The target is a peptidyl-prolyl cis-trans isomerase.

Target sequence: RVRLQVFLEISIDGKPQKNRIEIGLFGDIVPKTAKNFRDLCNGAPGFGYKGCKIHRVIQDFMIQGGDFERGDGTGGKSSIKNKYGKYSAFKDENFKLRHYGAGWVSMANAGPNTNGSQFFITLVKAPWLDKLHVVFGKVLKGMDTVKAISKVSTDSEARPHRDVKVTDCGSVDIEKYFDVETTGTKE

Starting binder sequence: MVEEIIEELAEINREVIKDEYKEFKKKYGKNATKEDKKKFKRRIEIAEESFHEYVKKLRKFYEKLEKE

Modelled complex:
């Protein structure tokens, strides 16, 4: 069985973090949302997450990124074309998955049916976000890097004072993860 | 109307917060430390701020729809 999985390599002020963030995507539950994230990790539409910032950090809550257009929370776009062939916001696919605890990956938005490219990773269970944000993934490896990002000092608008950047991203080799899942060996 | 939607969301948010208080009391009862209470207060503040910010976005979304 094939499993969707992606990675994000992180630097803080140009210093590479030891472990990349690896995220499992729930392609059976939220196929459109999962494909959007995977495509943006791969740069498939000619744009994506490589080089984008983590622009909003709230300790004990979440880290947020994916605004590759403006880097401040006002931009980004999906890899999904609307009926006119343009890359645009897309609908909330469903709310079957919840913000169960640390390491859950969910879409940021500007209200109902405004999903673009911005996403966040939780540091805590966050039931107040359930049914408002579409959950589509879970951090499988690199939670230490997520926590390191969460501890960077921020200004009054939760913007990191240090440069937190996705230096590389893409799909994870499914054959390696297939072996780990079926044998129960090391990650 | 957006105001009715906001009120429905407010009722849901109040129930989520109420459940958070119930879970805190169930887990700690009278044995909560000062640090436990401080963390819980911050958790509630985050939840309330998150709802407030979502309502602001929702109002702006509906304002755009009403213009056309």
């Amino acid at each position: 069985r094939v499993r969707l999985q992606v990675f994000l390599e992180i630097s803080i002020d140009g210093k590479p973090q030891k472990n990349r963030i690896e995220i499992g995507l729930f392609g059976d539950i939220v196929p459109k949302t999962a494909k959007n994230f995977r495509d943006l990790c791969n740069g498939a539409p000619g744009f994506g997450y490589k080089g984008c910032k983590i622009h909003r950090v709230i300790q004990d809550f979440m880290i947020q990124g994916g605004d590759f257009e403006r880097g401040d929370g006002t931009g980004g776009k999906s890899s999904i074309k609307n009926k006119y062939g343009k890359y645009s916001a897309f609908k909330d696919e469903n709310f079957k998955l919840r913000h169960y605890g640390a390491g859950w990956v969910s879409m940021a938005n500007a209200g109902p049916n405004t999903n673009g490219s911005q996403f966040f990773i939780t540091l805590v269970k966050a039931p107040w976000l359930d049914k408002l944000h579409v959950v589509f993934g879970k951090v499988l490896k690199g939670m230490d890097t997520v926590k390191a990002i969460s501890k960077v000092s921020t200004d009054s608008e939760a913007r990191p004072h240090r440069d937190v950047k996705v230096t590389d991203c893409g799909s994870v080799d499914i054959e390696k993860y297939f072996d780990v899942e079926t044998t129960g060996t090391k990650e | 109307m957006v105001e009715e939607i906001i009120e429905e969301l407010a009722e849901i948010n109040r129930e989520v917060i109420k459940d958070e208080y119930k879970e805190f009391k169930k887990k700690y009862g009278k044995n909560a430390t000062k640090e436990d209470k401080k963390k819980f207060k911050r958790r509630i503040e985050i939840a309330e701020e998150s709802f407030h910010e979502y309502v602001k976005k929702l109002r702006k979304f509906y304002e755009k729809l009403e213009k056309e």

All structures and effects here come from computational prediction, and real binding may differ.

## Variant 1

Versus the starting design, which is the first reference, p.Ala47Leu + p.Tyr54Arg is predicted to bind far worse. Both changes are in the binder's second helix, where Ala47 sits against target Trp128 and Tyr54 against target Gly111 and Leu132. The model cannot place the variant reliably. Leucine may crowd the tryptophan, or a charged arginine may be a poor substitute for the ring. Neither change is kept.

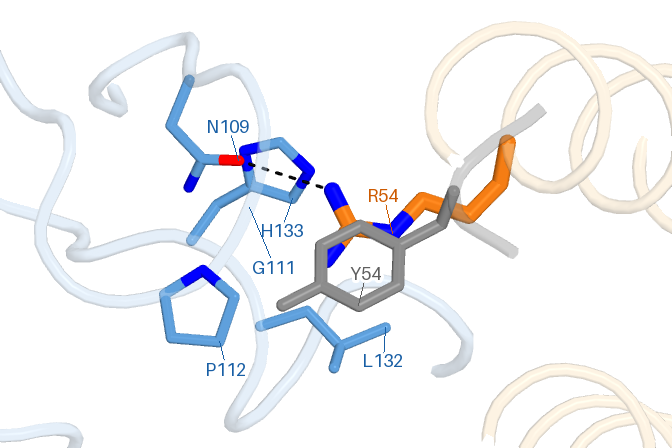
p.Tyr54Arg near target Gly111, Leu132 and His133, with the old side chain in gray, the new one in orange and target residues in blue. Dashes in these pictures mark polar contacts in a single prediction; some don't hold up in repeat predictions, and the text doesn't count them.

## Variant 2

Next to the reference, p.Tyr54Ile + p.Lys57Glu + p.Phe61Ala is expected to bind much more weakly. Its position on the target is uncertain. In the reference, binder Lys57 hydrogen-bonds to the backbone of target Asn109 and touches Ala110, while binder Phe61 covers target Pro112 and Thr114. Removing both rings and reversing the lysine's charge plausibly undermines the hold on this target loop. The reference stays.

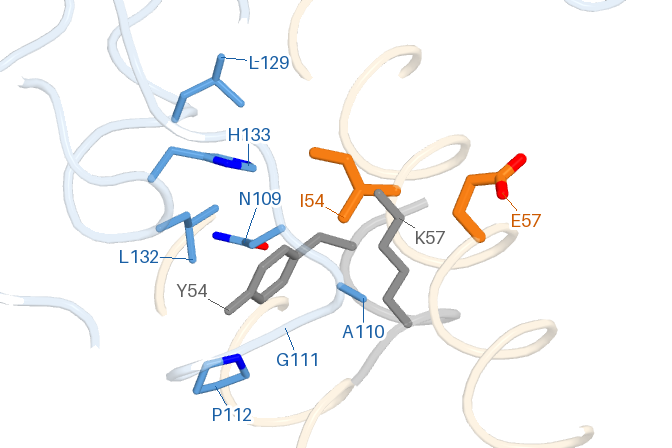
p.Tyr54Ile and p.Lys57Glu beside target Asn109 to Pro112 and Leu132.

## Variant 3

According to the prediction, p.Ile5Tyr + p.Asn13Phe makes the binder better at holding the target. In the first helix, Asn13 only grazes target Trp128, whereas Phe13 rests against it. Position 5 makes no consistent contact either way, so the aromatic pairing is the likelier cause. Binder Ile46 trades target Trp128 for Asp60, and binder Ser50 meets target Phe61. Both changes enter the new reference.

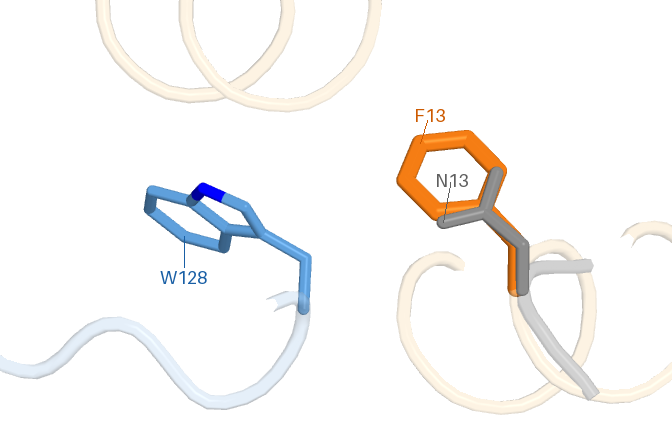
p.Asn13Phe next to target Trp128.

## Variant 4

For p.Glu23Tyr + p.Tyr54Phe + p.Leu58Ile, the model expects binding to fall sharply. Binder position 23 loses its salt bridge to target Lys125. Phe54 keeps the tyrosine's partners and adds target His133, but Ile58 only skims target Ala110 and Gly111. Binder Ser50 gains a hydrogen bond to target Trp128, while Arg43 loses its bond to the target's Lys125 backbone. Binder Lys57 also nears target Arg56, a potentially repulsive pairing. The changes are dropped.

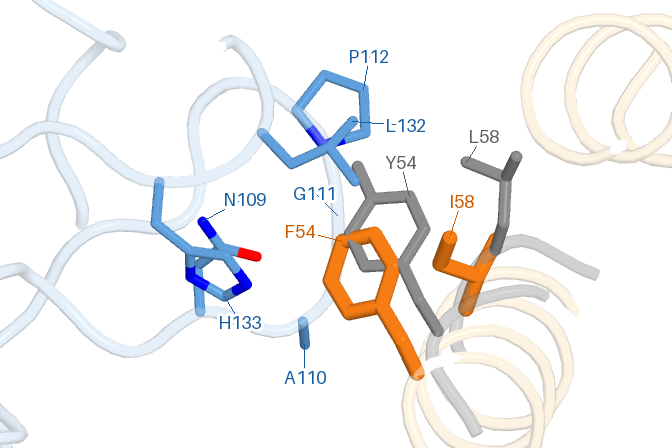
p.Tyr54Phe and p.Leu58Ile near target Ala110, Gly111, Leu132 and His133.

## Variant 5

Put simply, p.Glu20Met + p.Glu23Tyr + p.Lys57Tyr is predicted to make the binder stick far less tightly. In the reference, binder Glu20 brushes target Pro127, Glu23 pairs with target Lys125, and Lys57 bonds to the target's Asn109 backbone. Losing these charged side chains may cost the polar contacts, but the variant has no dependable placement to confirm it. The reference stays.

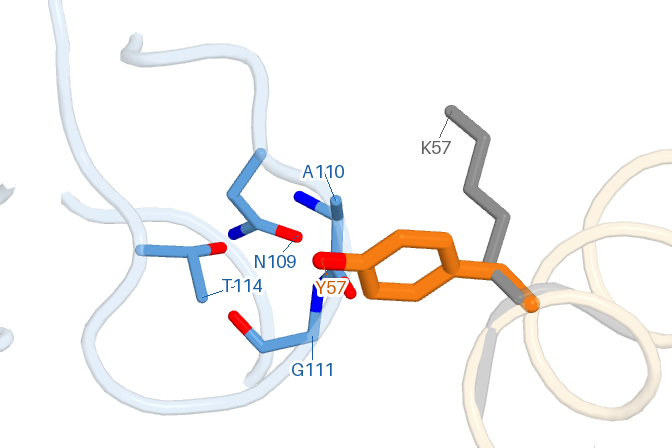
p.Lys57Tyr near target Asn109 and Ala110, with the variant overlaid on the earlier design's pose.

## Variant 6

Versus the reference, p.Phe13Tyr + p.Tyr54His is predicted to bind worse. Binder Tyr13 still lies against target Trp128, but His54 retains target Leu132 and loses Gly111. The smaller, more polar ring probably covers this patch less well, though the added hydroxyl at position 13 could also contribute. Neither change is kept.

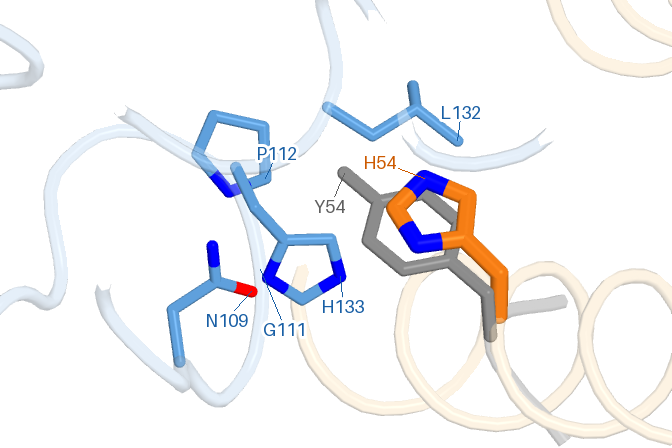
p.Tyr54His near target Gly111 and Leu132.

## Variant 7

The p.Ile12Val + p.Glu49Ala + p.Glu53Asp variant and the reference are expected to bind about the same. None of the original residues touches the target consistently. Binder Asp53 forms a new salt bridge with target Arg56 without evident benefit, perhaps because pairing charges means giving up favorable interactions with water. The reference stays.

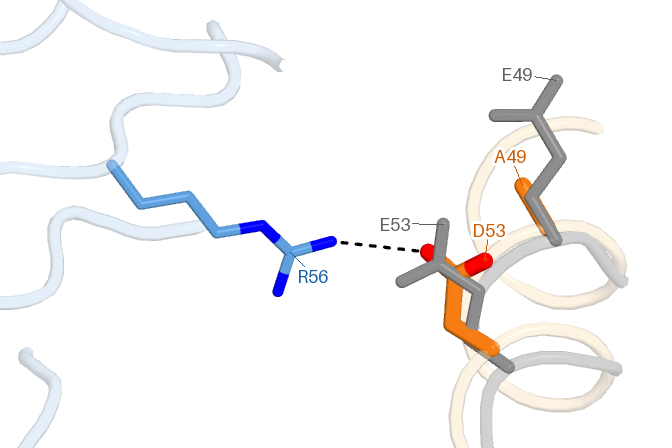
p.Glu53Asp and p.Glu49Ala, shown with target Arg56.

## Variant 8

According to the prediction, p.Glu23Phe + p.Glu53Lys + p.Phe61Leu makes the binder much worse at holding the target. No trustworthy arrangement emerges, so explanations are tentative. Binder Phe23 cannot form a salt bridge with target Lys125, Lys53 could repel target Arg56, and Leu61 replaces the ring lying over target Pro112 and Thr114. The changes are dropped.

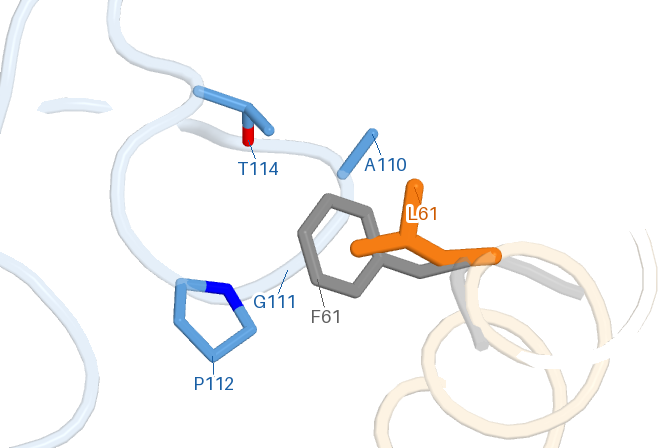
p.Phe61Leu near target Pro112 and Thr114, with the variant overlaid on the earlier design's pose.

## Variant 9

For p.Arg43Tyr + p.Phe61Arg + p.Glu68Gln, the model expects binding to rise. Binder Tyr43 keeps the arginine's contact with target Trp128 and its hydrogen bond to the Lys125 backbone, and adds target Val124. Tyrosine seems suited to this spot, offering a nonpolar ring and a hydrogen-bond donor together. Binder Arg61 touches target Ala110 and Thr114, while Gln68 makes no consistent contact.

Binder Glu20 now forms a salt bridge with target Lys125 and leans on Pro127, and binder Ile46 regains target Trp128. No single change can be credited, and all three enter the new reference.

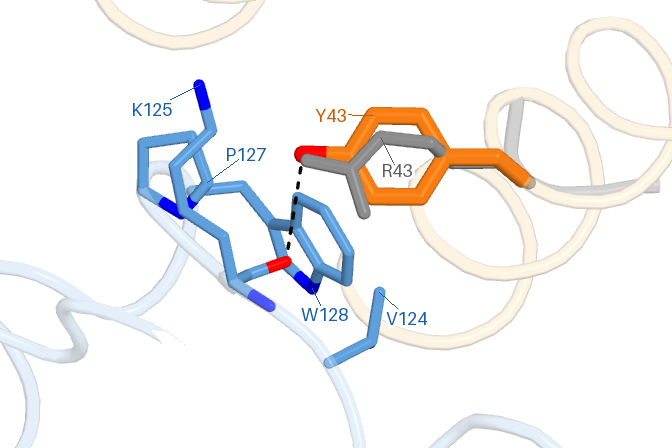
p.Arg43Tyr among target Val124, Lys125, Pro127 and Trp128.

## Variant 10

Put simply, p.Arg42Phe + p.Tyr43Phe + p.Tyr54Ile is predicted to loosen the binder's grip greatly. Binder Phe42 touches target Asp60, which the arginine only grazes. Phe43 stays against target Val124 and Trp128 but, lacking a hydroxyl, loses the backbone hydrogen bond. Ile54 hardly reaches the target, whereas Tyr54 now covers its Gly111, Leu132 and His133. Binder Lys57 also slips off target Ala110. These losses probably outweigh the new contacts, and the reference stays.

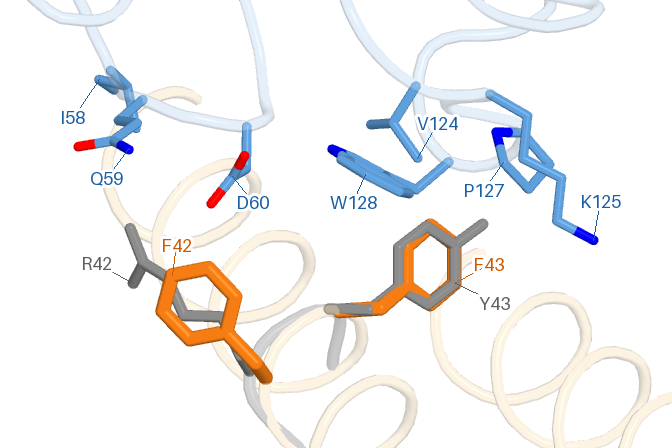
p.Tyr43Phe and p.Arg42Phe near target Asp60, Val124, Lys125 and Trp128.

## Variant 11

Versus the reference, p.Val16Thr + p.Lys18Ala is predicted to bind about equally well. Threonine resembles valine in size and branching, and binder Thr16 keeps the contacts with target Pro127 and Trp128. Position 18 has no regular partner. Binder Glu23 recovers a salt bridge to target Lys125 that the current reference lacks, with no evident gain. Neither change is kept.

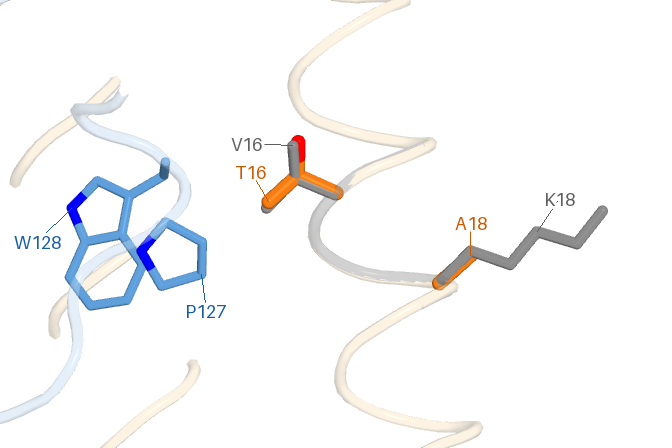
p.Val16Thr and p.Lys18Ala, shown with target Pro127 and Trp128.

## Variant 12

Compared with the reference, p.Asp19Glu + p.Glu53Asp is expected to bind much the same. Binder position 19 makes no lasting contact with either acid. Asp53 again pairs with target Arg56, and again the salt bridge seems to add little. The reference stays.

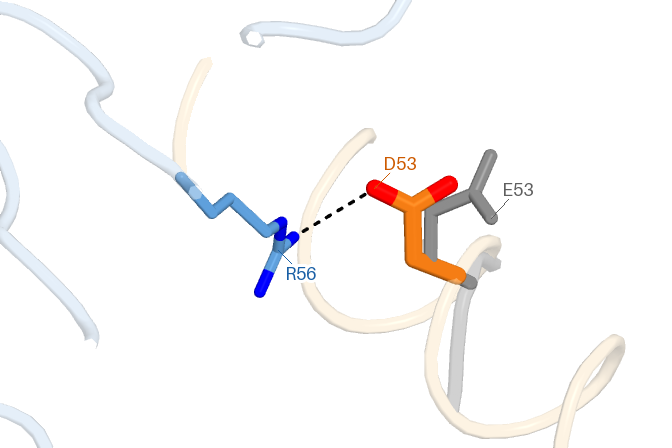
p.Glu53Asp beside target Arg56.

## Variant 13

According to the prediction, p.Asp19Glu + p.Lys30Gly + p.Lys67Arg leaves the binder no better or worse at holding the target. These positions, in the first helix, the connecting loop and the second helix, have no consistent target contact before or after. The salt bridge from binder Glu23 to target Lys125 reappears, still without apparent benefit. The changes are dropped.

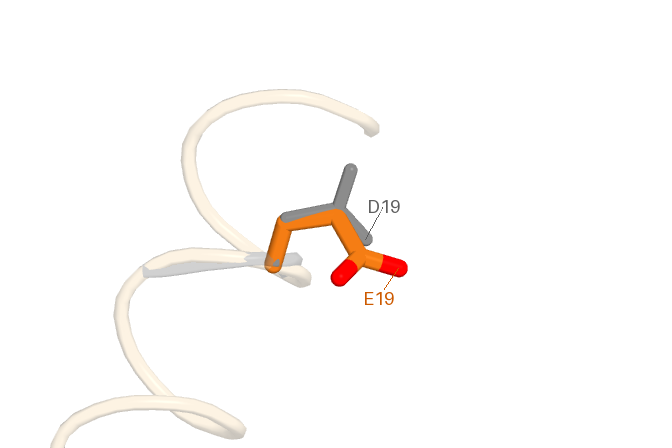
p.Asp19Glu, with no target residue close enough to draw.

## Variant 14

For p.Leu9Phe + p.Arg42Gln, the model expects binding to fall. Binder Phe9 settles against target Leu132, which leucine scarcely reaches, and Gln42 loses the arginine's faint contacts with target Ile58 to Asp60. Binder Tyr5, which touches target Pro112 in the current reference, comes away, and Lys57 loses its bond to target Asn109. The larger ring may nudge the binder off that loop. The reference stays.

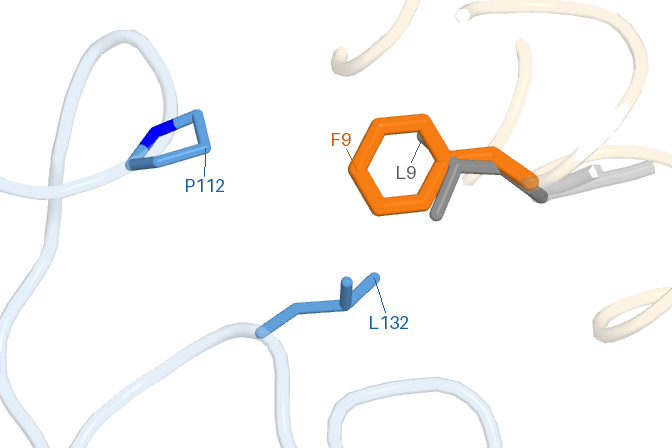
p.Leu9Phe near target Pro112 and Leu132.

## Variant 15

Put simply, p.Lys18Ala + p.Glu23Leu + p.Glu53Asp is predicted to let the binder stick about as before. Binder Ala18 has no partner, Leu23 just brushes target Lys125, and Asp53 pairs with target Arg56, while Lys57 loses contact with target Ala110. Glutamate at position 23 appears dispensable here, possibly because binder Glu20 already pairs with Lys125 in this reference. The changes are not kept.

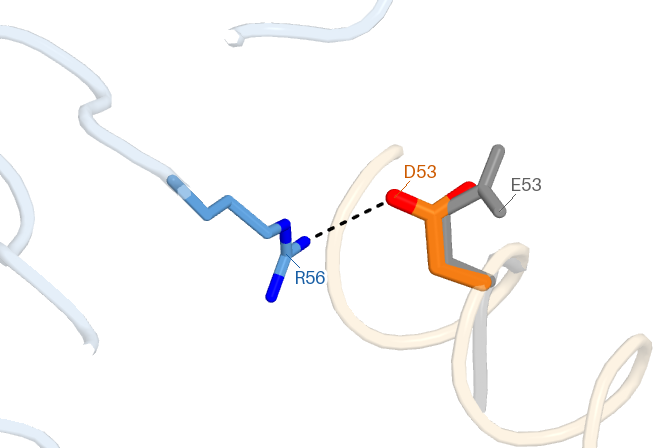
p.Glu53Asp with target Arg56.

## Variant 16

Versus the reference, p.Tyr5Glu + p.Tyr43Asp + p.Lys57Glu is predicted to bind far worse. The model finds no convincing placement. Acids replace the binder rings that meet target Pro112, Val124 and Trp128, as well as the lysine bonded to target Asn109. Carboxylates probably suit these sites poorly, since they are costly to bury and cannot donate a hydrogen bond to a backbone carbonyl. The reference stays.

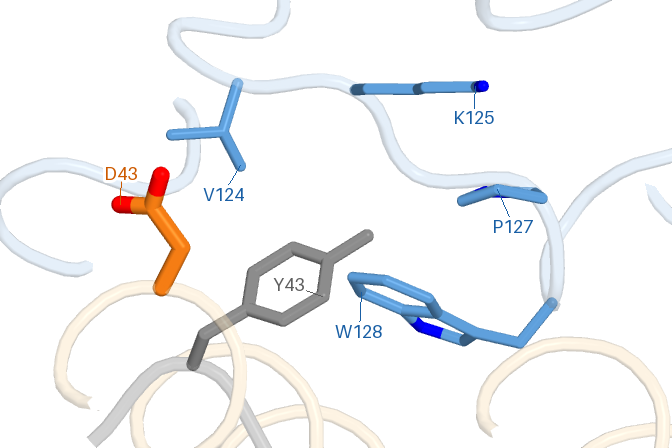
p.Tyr43Asp near target Val124, Lys125 and Trp128.

## Variant 17

Next to the reference, p.Ala47Phe + p.Tyr54Lys is expected to bind much more weakly. Binder Phe47 adds target Pro127 to alanine's contact with Trp128. Lys54 hydrogen-bonds to target His133 but gives up the ring's coverage of Gly111 and Leu132. Binder Leu9 gains target Leu132, yet Tyr43 loses its backbone bond and Arg61 leaves target Thr114. Extra bulk at position 47, the missing ring at 54, or both may unseat the helix. Neither change is kept.

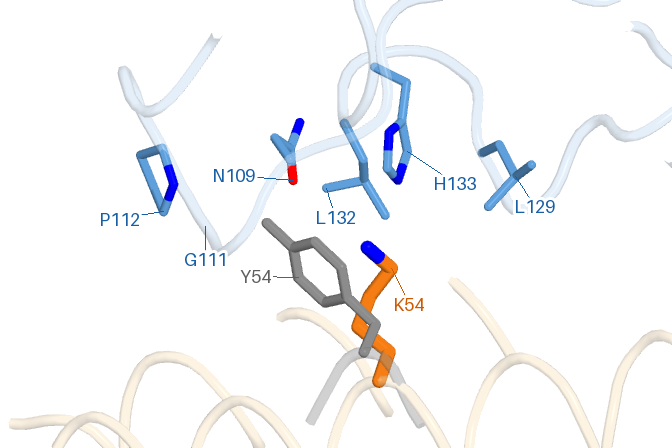
p.Tyr54Lys near target Gly111, Leu132 and His133.

## Variant 18

According to the prediction, p.Ala47Ile + p.Lys57Leu + p.Leu58Phe makes the binder far worse at holding the target. Binder Ile47 still meets target Trp128, Leu57 keeps target Ala110 but loses the Asn109 bond, and Phe58 makes firmer contact with target Gly111. Binder Tyr54 and Arg61 gain hydrogen bonds, while Tyr5, Glu20 and Ser50 lose contact with target Pro112, Pro127 and Phe61, respectively. Such scattered shifts suggest that the added bulk reseats the binder. The reference stays.

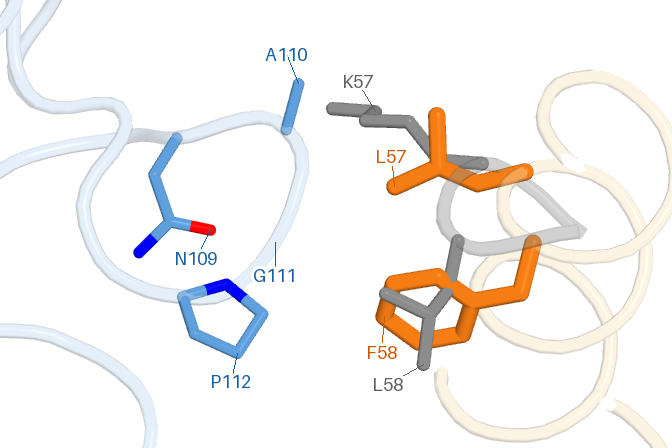
p.Lys57Leu and p.Leu58Phe beside target Asn109 to Pro112.

## What the predictions favor

The best design is variant 9, carrying p.Ile5Tyr + p.Asn13Phe + p.Arg43Tyr + p.Phe61Arg + p.Glu68Gln. It is predicted to bind far better than the start, and its interface is modelled with confidence.

Final binder sequence: MVEEYIEELAEIFREVIKDEYKEFKKKYGKNATKEDKKKFKRYIEIAEESFHEYVKKLRKRYEKLEKQ

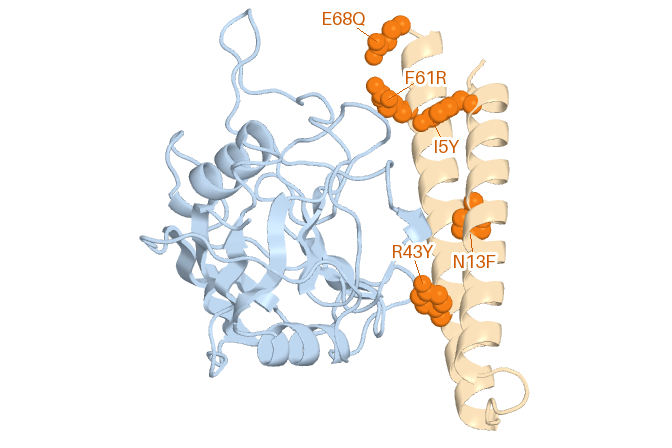
The final complex, with the target in pale blue, the binder in pale orange and side chains that differ from the start as orange spheres.

Since changes come in groups, preferences at single positions are inferences. The predictions favor enclosing target Trp128 with aromatic rings at binder positions 13 and 43, compact side chains at 16, 47 and 50, and a nonpolar Ile46 that also meets target Phe61. Tyrosine suits position 43 because it also bonds to the target's Lys125 backbone, while an acid at 20 pairs with that lysine's side chain.

Across target Asn109 to Thr114 and Leu132 to His133, the predictions favor tyrosine at binder position 54 and lysine at 57, supported by Tyr5 and Arg61. Extra salt bridges from positions 23 and 53 bring no evident gain. They argue against acids at 43 or 57, and against enlarging Ala47 or replacing Tyr54, Lys57 or Leu58: every variant with such a change is predicted to bind worse.